A tryptophan sits on one helix of the target, a helix-turn-helix transcriptional regulator from an unclassified Polynucleobacter, in a site it shares with prolines, lysines and arginines. The binder is a 73-residue miniprotein. Every structure here is computed, and each effect on binding is a judgment drawn from a predicted interface, with nothing measured.

Target sequence: MTIKSRNVTSEELQGYKRPKAVCAQYPISPASLWRKVKNGSFPKPVKLSEGITAFKILDLAEWEKDPLNYKAKP

Starting binder sequence: SEEEENENDTEAQREAKRALRRFLRKYDGVDPGELESVRSLSSEELKDIFEAMAEYVDPDDAREMRRLIRRLS

Here is the predicted structure of the unmutated complex.
């Protein structure tokens, strides 16, 4: 039985949102998004593979509970 | 007045703003209108954005972002 490597697709990104989708859903400009990541007022993303940076949906859900007071962990 | 701000940009700032627009298209997939805010970014704001992005992008792009940070300093 051979286990094949999987190509990363939008369907395989369940549990993650790309920065484009984040900016569209939470009307945050791209510049503001990255500044918020820098200062800890928005969740840190993860690198899923080459060219693919995304945010965990569970982290976004936590941020949504209180966007004004959210603090990302170091 | 935005053209005057662009004319007042240093060569490093112009290069950094062009690079930032390319990176935002690659990683954030933004529309051209959403790139208007890049025009008015200060050197300090540009450095903050590159420092944040550099931790989460491809190694070659991160290296370029760090180079641009040095040029803006």
């Amino acid at each position: 039985m051979t286990i094949k490597s999987r190509n990363v697709t939008s369907e395989e990104l369940q549990g993650y949102k790309r920065p484009k989708a984040v900016c569209a859903q939470y009307p945050i400009s791209p510049a503001s998004l990255w500044r918020k990541v820098k200062n800890g007022s928005f969740p840190k993303p993860v690198k899923l593979s080459e060219g693919i940076t995304a945010f965990k949906i569970l982290d976004l859900a936590e941020w949504e509970k209180d966007p004004l007071n959210y603090k990302a962990k170091p | 007045s935005e053209e005057e701000e662009n004319e007042n940009d240093t060569e490093a700032q112009r290069e950094a703003k062009r690079a930032l627009r390319r990176f935002l298209r690659k990683y954030d997939g933004v529309d051209p209108g959403e790139l208007e805010s890049v025009r008015s970014l200060s050197s300090e704001e540009l450095k903050d954005i590159f420092e944040a992005m550099a931790e989460y992008v491809d190694p070659d792009d991160a290296r370029e972002m760090r180079r641009l940070i040095r040029r803006l300093s």

In the starting model, the binder's third helix lies across that tryptophan, W34, and forms salt bridges to the target's R35 and K38. Its first helix and the following loop meet the target's P19, K20 and P30. Each mutant makes one replacement in the running best, initially this starting design, and is compared with it.

## Mutant 1: A52L

A52L, in the binder's third helix, is predicted to impair binding severely. The alanine rests against the target's W34 and K38, whereas with leucine the complex cannot be modelled with confidence. The helix probably passes too close to the target here to admit a larger side chain.

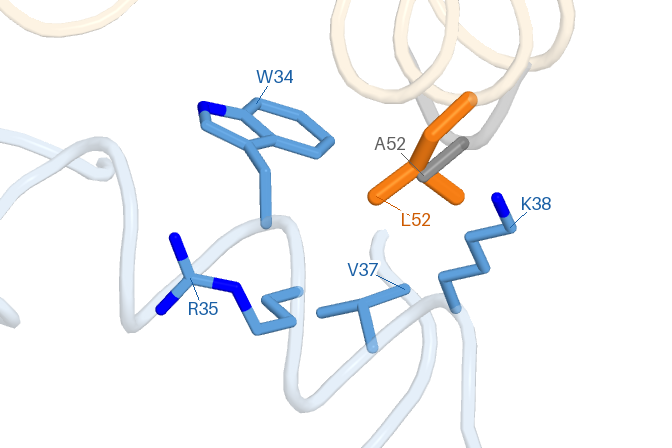
A52L is shown near target W34, R35, V37 and K38, with the old side chain gray, the new one orange and target residues blue. Here and below, any dashes link polar atoms that lie close in one sampled model; the text goes by what most predictions agree on, which may be fewer bonds.

## Mutant 2: M53Y

At the next position, M53Y brings a large predicted loss. Methionine lies against the target's W34, and the tyrosine mutant has no reliable placement. A rigid ring with a polar tip may not fit the space that a flexible chain fills.

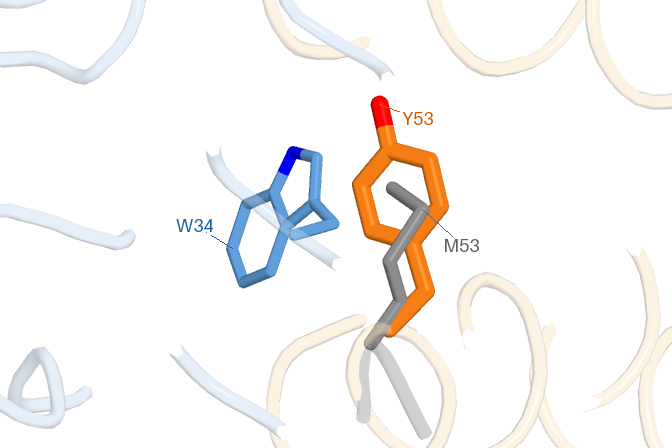
M53Y is shown with target W34.

## Mutant 3: M53L

M53L is predicted to impair binding. Leucine still touches the target's W34, so the contacts alone do not explain the result. Taken with the tyrosine mutant, it suggests that methionine's slender, unbranched shape matters as well as its hydrophobicity.

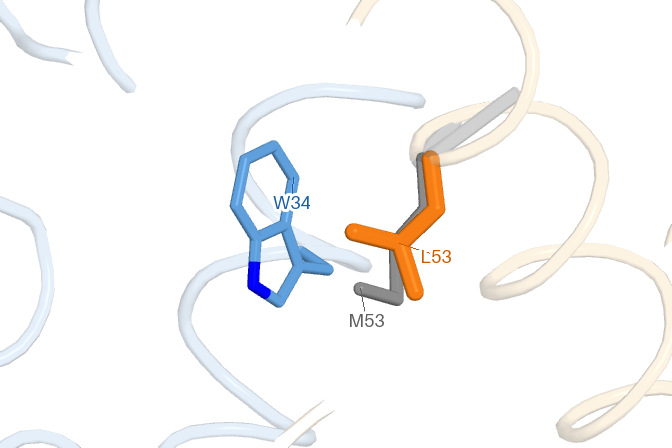
M53L is shown beside target W34.

## Mutant 4: S37R

The outcome of S37R, in the binder's second helix, is a predicted loss. Serine has no consistent contact with the target, and the arginine mutant's binding position is uncertain, leaving the cause unclear. The starting design remains the running best.

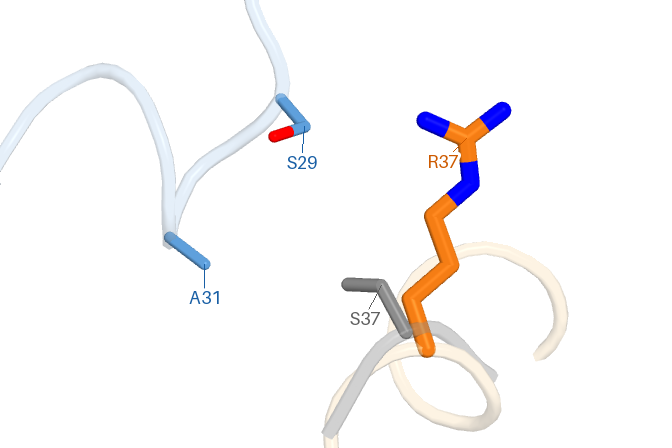
S37R is shown near target S29 and A31, with the mutant superimposed on the earlier design's pose.

## Mutant 5: V30F

V30F, in the loop after the binder's first helix, is predicted to improve binding. Valine reaches only the target's P30, while phenylalanine extends to K20 and C23 as well. A flat ring suits the nonpolar surface offered by proline, cysteine and the stem of a lysine.

The binder's D31 and E34 also gain salt bridges to target K20, and its Y27 gains a backbone hydrogen bond to target R18, although its Y56 loses contact with target W34. V30F is carried forward in the running best.

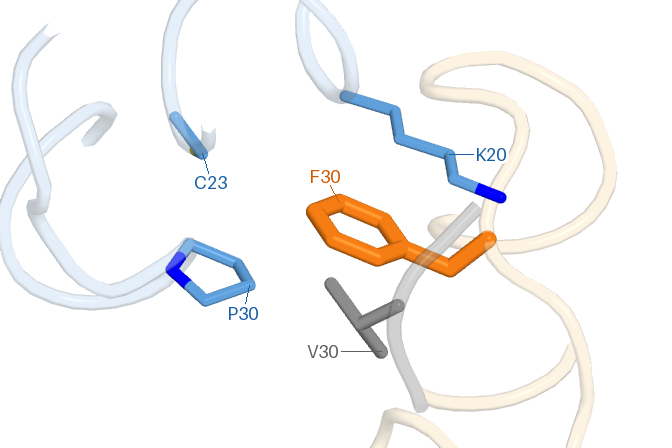
V30F is shown with target K20, C23 and P30.

## Mutant 6: F30Q

F30Q gives a large predicted loss. Glutamine only grazes the target's K20 and gives up the ring's contacts with C23 and P30. The binder's E34 loses its salt bridge to K20, and its D48 leaves target K38. A polar amide appears to be a poor cover for this nonpolar patch.

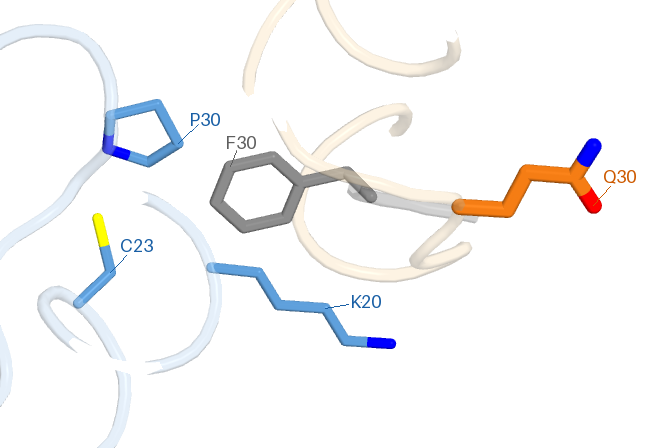
F30Q is shown against target K20, C23 and P30.

## Mutant 7: D28F

D28F, in the binder's first helix, yields a predicted gain. Aspartate touches the target's P19 and W34, with a hydrogen bond to W34 and a backbone-to-backbone one to K20. Phenylalanine forgoes both bonds but lies against P19, W34 and T53, suggesting that nonpolar coverage is worth more here.

Nearby, binder G29 gains a backbone hydrogen bond to target K20, binder F30 reaches target P19, and binder L35 meets target P30. The binder's Y27 lets go of target R18 and G51, and its D48 loses a salt bridge to target R35. The running best now carries V30F and D28F.

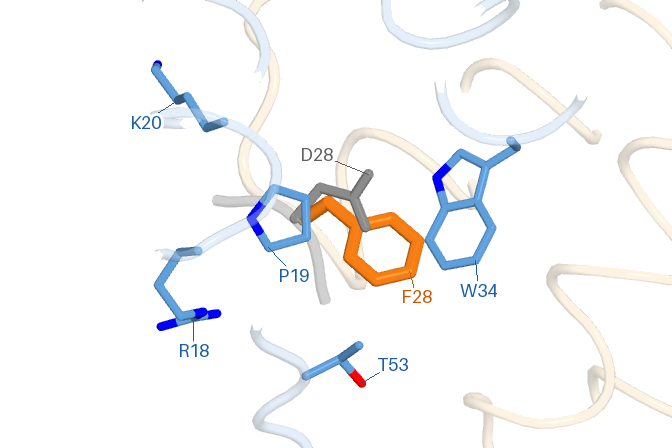
D28F is shown among target R18, P19, K20, W34 and T53.

## Mutant 8: L24M

L24M, also in the first helix, is predicted to impair binding. Methionine keeps leucine's contact with the target's P30 and adds W34. Other contacts shift both ways, with the losses including binder G29's hydrogen bond to target K20. No clear cause emerges, but touching more target residues evidently does not guarantee a better prediction.

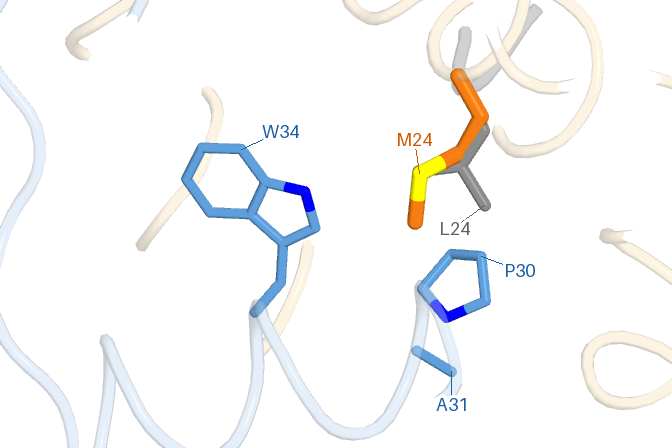
L24M is shown with target P30, A31 and W34.

## Mutant 9: A52G

A large predicted loss follows from A52G. Alanine sits against the target's K38, whereas glycine only skims W34, V37 and K38. Farther off, binder F30 loses target P19 and binder L35 loses target P30. Removing the methyl group probably leaves a gap and makes the third helix less stable.

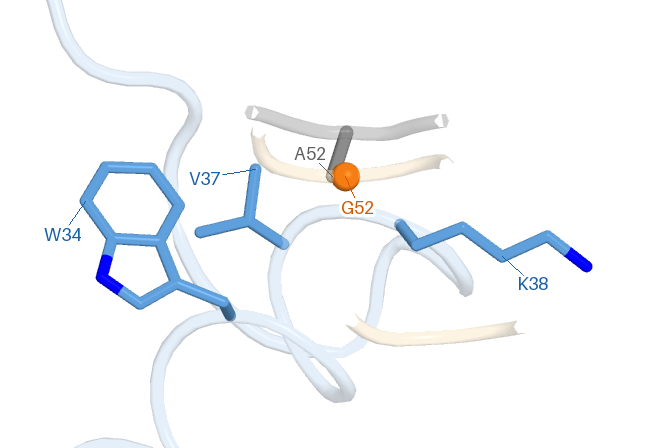
A52G is shown with target W34, V37 and K38.

## Mutant 10: D58A

D58A, in the loop after the binder's third helix, is predicted to improve binding. In the running best, the aspartate lies close to the target's E50, which is also negatively charged. Alanine makes only faint contact with E50, and nothing else changes, so the likely benefit is relief from repulsion. D58A joins V30F and D28F in the running best.

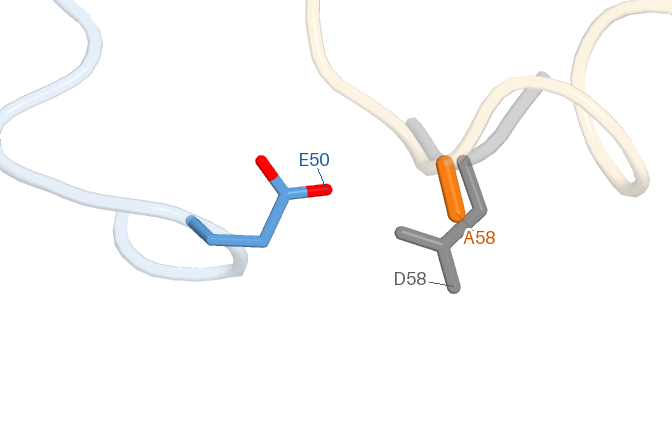
D58A is shown next to target E50.

## Mutant 11: I49A

For I49A, in the third helix, the predicted loss is large. Isoleucine nestles against the target's A31, W34 and R35, while alanine just brushes W34. New contacts elsewhere, including a salt bridge from binder D48 to target R35, do not compensate. The isoleucine seems to supply hydrophobic bulk that this spot needs.

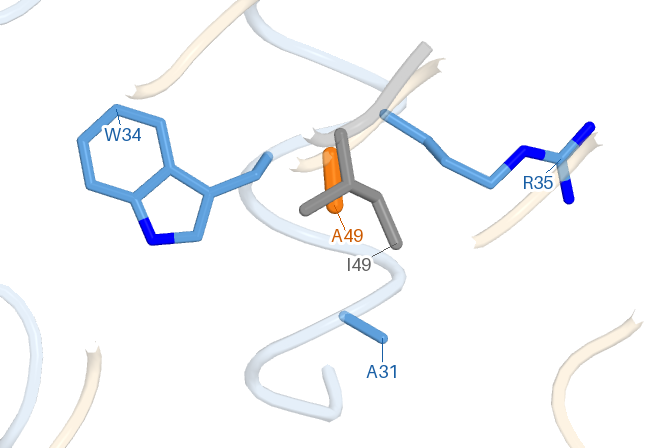
I49A is shown with target A31, W34 and R35.

## Mutant 12: A52G with A58 present

A52G, now made in the design carrying D58A, is again predicted to impair binding severely. Glycine once more trades alanine's firm contact with target K38 for glancing ones with W34, V37 and K38. This time binder D48 shifts from target K38 to R35, and binder Y56 loses its hydrogen bond to the backbone of target P45. The side effects differ between the glycine mutants, which points to position 52 itself as the cause.

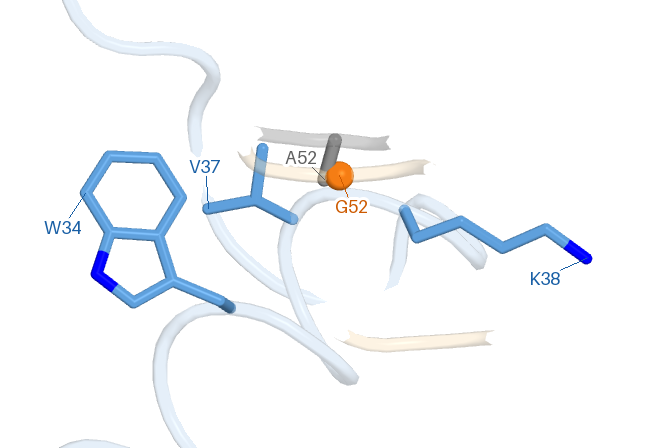
A52G is shown in this background with target W34, V37 and K38.

## Mutant 13: E34Q

E34Q, in the binder's second helix, registers a predicted loss. Glutamate forms a salt bridge with the target's K20, while glutamine only lightly touches K20, C23 and P30. The two side chains are almost the same size, so the negative charge is probably what counts.

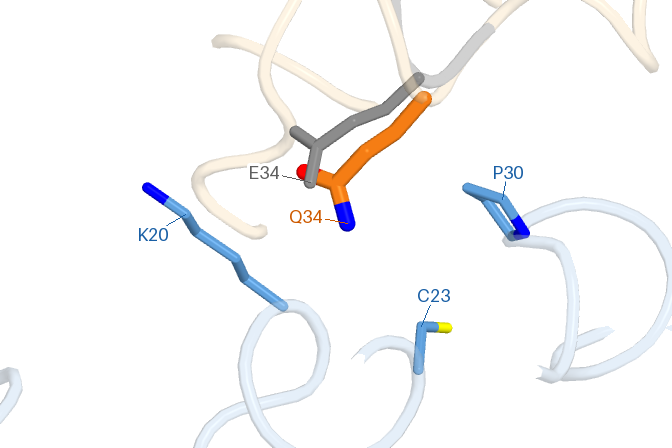
E34Q is shown near target K20, C23 and P30.

## Mutant 14: D48Y

D48Y, in the third helix, is predicted to impair binding sharply. Aspartate lies against the target's K38, and tyrosine touches both K38 and R35. However, binder E45 and I49 no longer nestle against R35, and binder Y56 loses its hydrogen bond to target P45. The ring may crowd its neighbors, and it removes a negative charge from a positive patch.

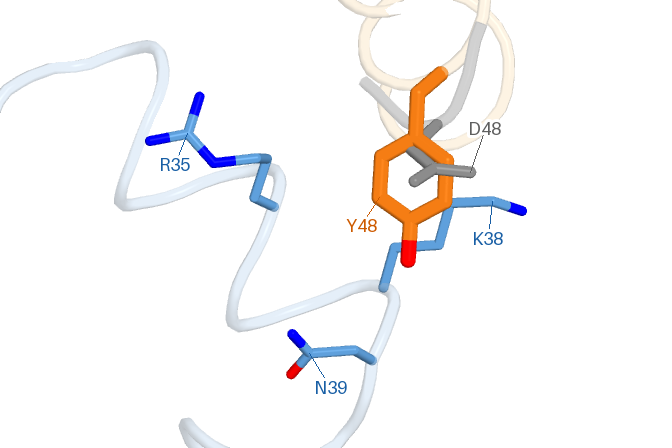
D48Y is shown with target R35, K38 and N39.

## Mutant 15: F30L

With F30L comes a large predicted loss. Phenylalanine spans the target's P19, K20, C23 and P30, but the leucine mutant settles into no dependable arrangement. Hydrophobicity alone seems insufficient, since leucine, like the original valine, lacks the ring's broad face.

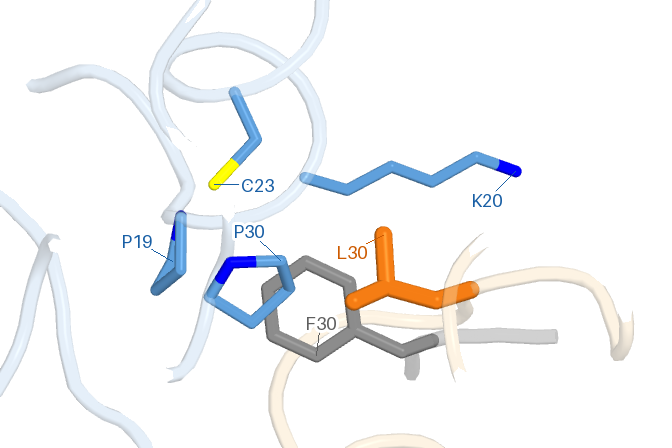
F30L is shown with target P19, K20, C23 and P30.

## Mutant 16: E55L

E55L, in the third helix, is predicted to impair binding. Both side chains make only marginal contact with the target's K47, and binder Y56 even gains a backbone hydrogen bond to target T53. The contacts offer no explanation, though glutamate may contribute a longer-range attraction to the lysine.

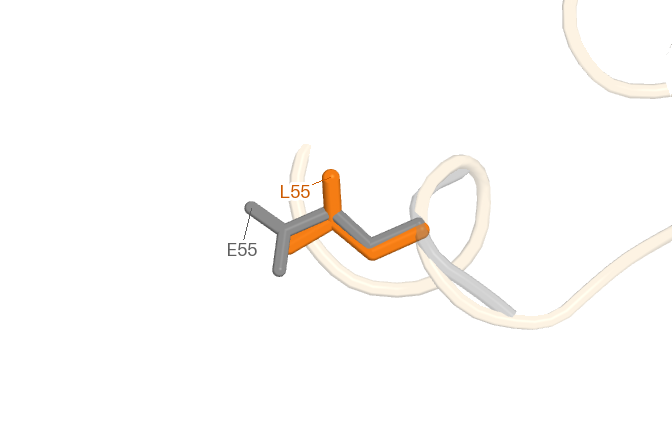
E55L is shown alone, with no target residue close enough to be drawn.

## Mutant 17: F30Y

F30Y produces a large predicted loss. Tyrosine adds only a hydroxyl, yet it holds none of phenylalanine's contacts with target P19, K20, C23 and P30 steadily. Binder D31 loses its salt bridge to K20 and binder L35 leaves P30, despite some new contacts along the third helix. The patch may lack room, or a hydrogen-bonding partner, for the hydroxyl.

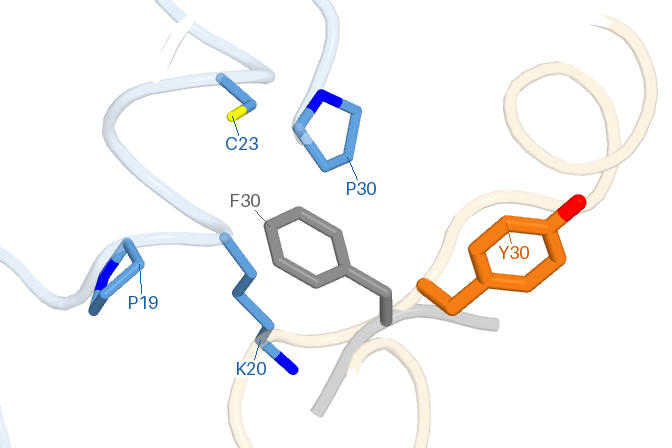
F30Y is shown against target P19, K20, C23 and P30.

## Mutant 18: D48L

D48L is predicted to impair binding greatly. Leucine scarcely reaches the target's K38, which aspartate lies against, and binder E45 loses its close packing with target R35. Both replacements at position 48 remove the charge and add bulk, so a small acidic residue seems preferred, though the two effects cannot be separated.

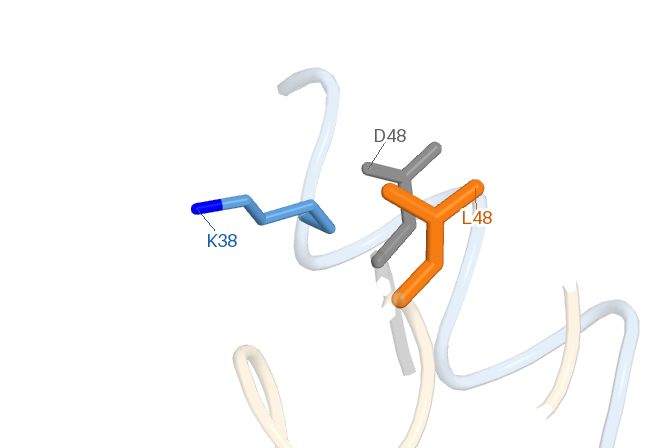
D48L is shown beside target K38.

## What the target favors

The best design overall carries D28F, V30F and D58A. It shows a large predicted gain over the start, and its interface is modelled with confidence.

Final binder sequence: SEEEENENDTEAQREAKRALRRFLRKYFGFDPGELESVRSLSSEELKDIFEAMAEYVAPDDAREMRRLIRRLS

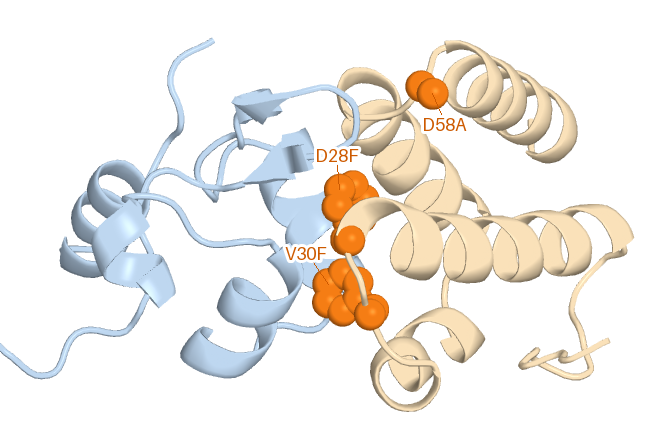
The final complex is shown with the target pale blue, the binder pale orange and the side chains that differ from the start as orange spheres.

The predictions favor a closely fitted nonpolar center. Binder F28 covers target P19, W34 and T53, and binder F30 covers target P19, K20, C23 and P30. Position 30 is particular, with phenylalanine preferred over smaller aliphatic residues, glutamine and even tyrosine. Around target W34, the binder does best with bulky isoleucine at 49 and flexible methionine at 53, while leucine suits position 24 against target P30. Position 52 calls for alanine, with leucine apparently too large and glycine too small. Binder Y56, never replaced, extends the interface to target P45 and T53.

At the rim, the predictions favor acidic residues facing the target's basic ones: binder D31 and E34 at target K20, binder E45 at target R35, and binder D48 and E51 at target K38. They favor keeping glutamate at binder position 55 and serine at 37, and a neutral alanine at 58. The things to avoid are an acid beside target E50, neutral substitutes for the rim acids at 34 and 48, and changes of shape where the nonpolar center already fits.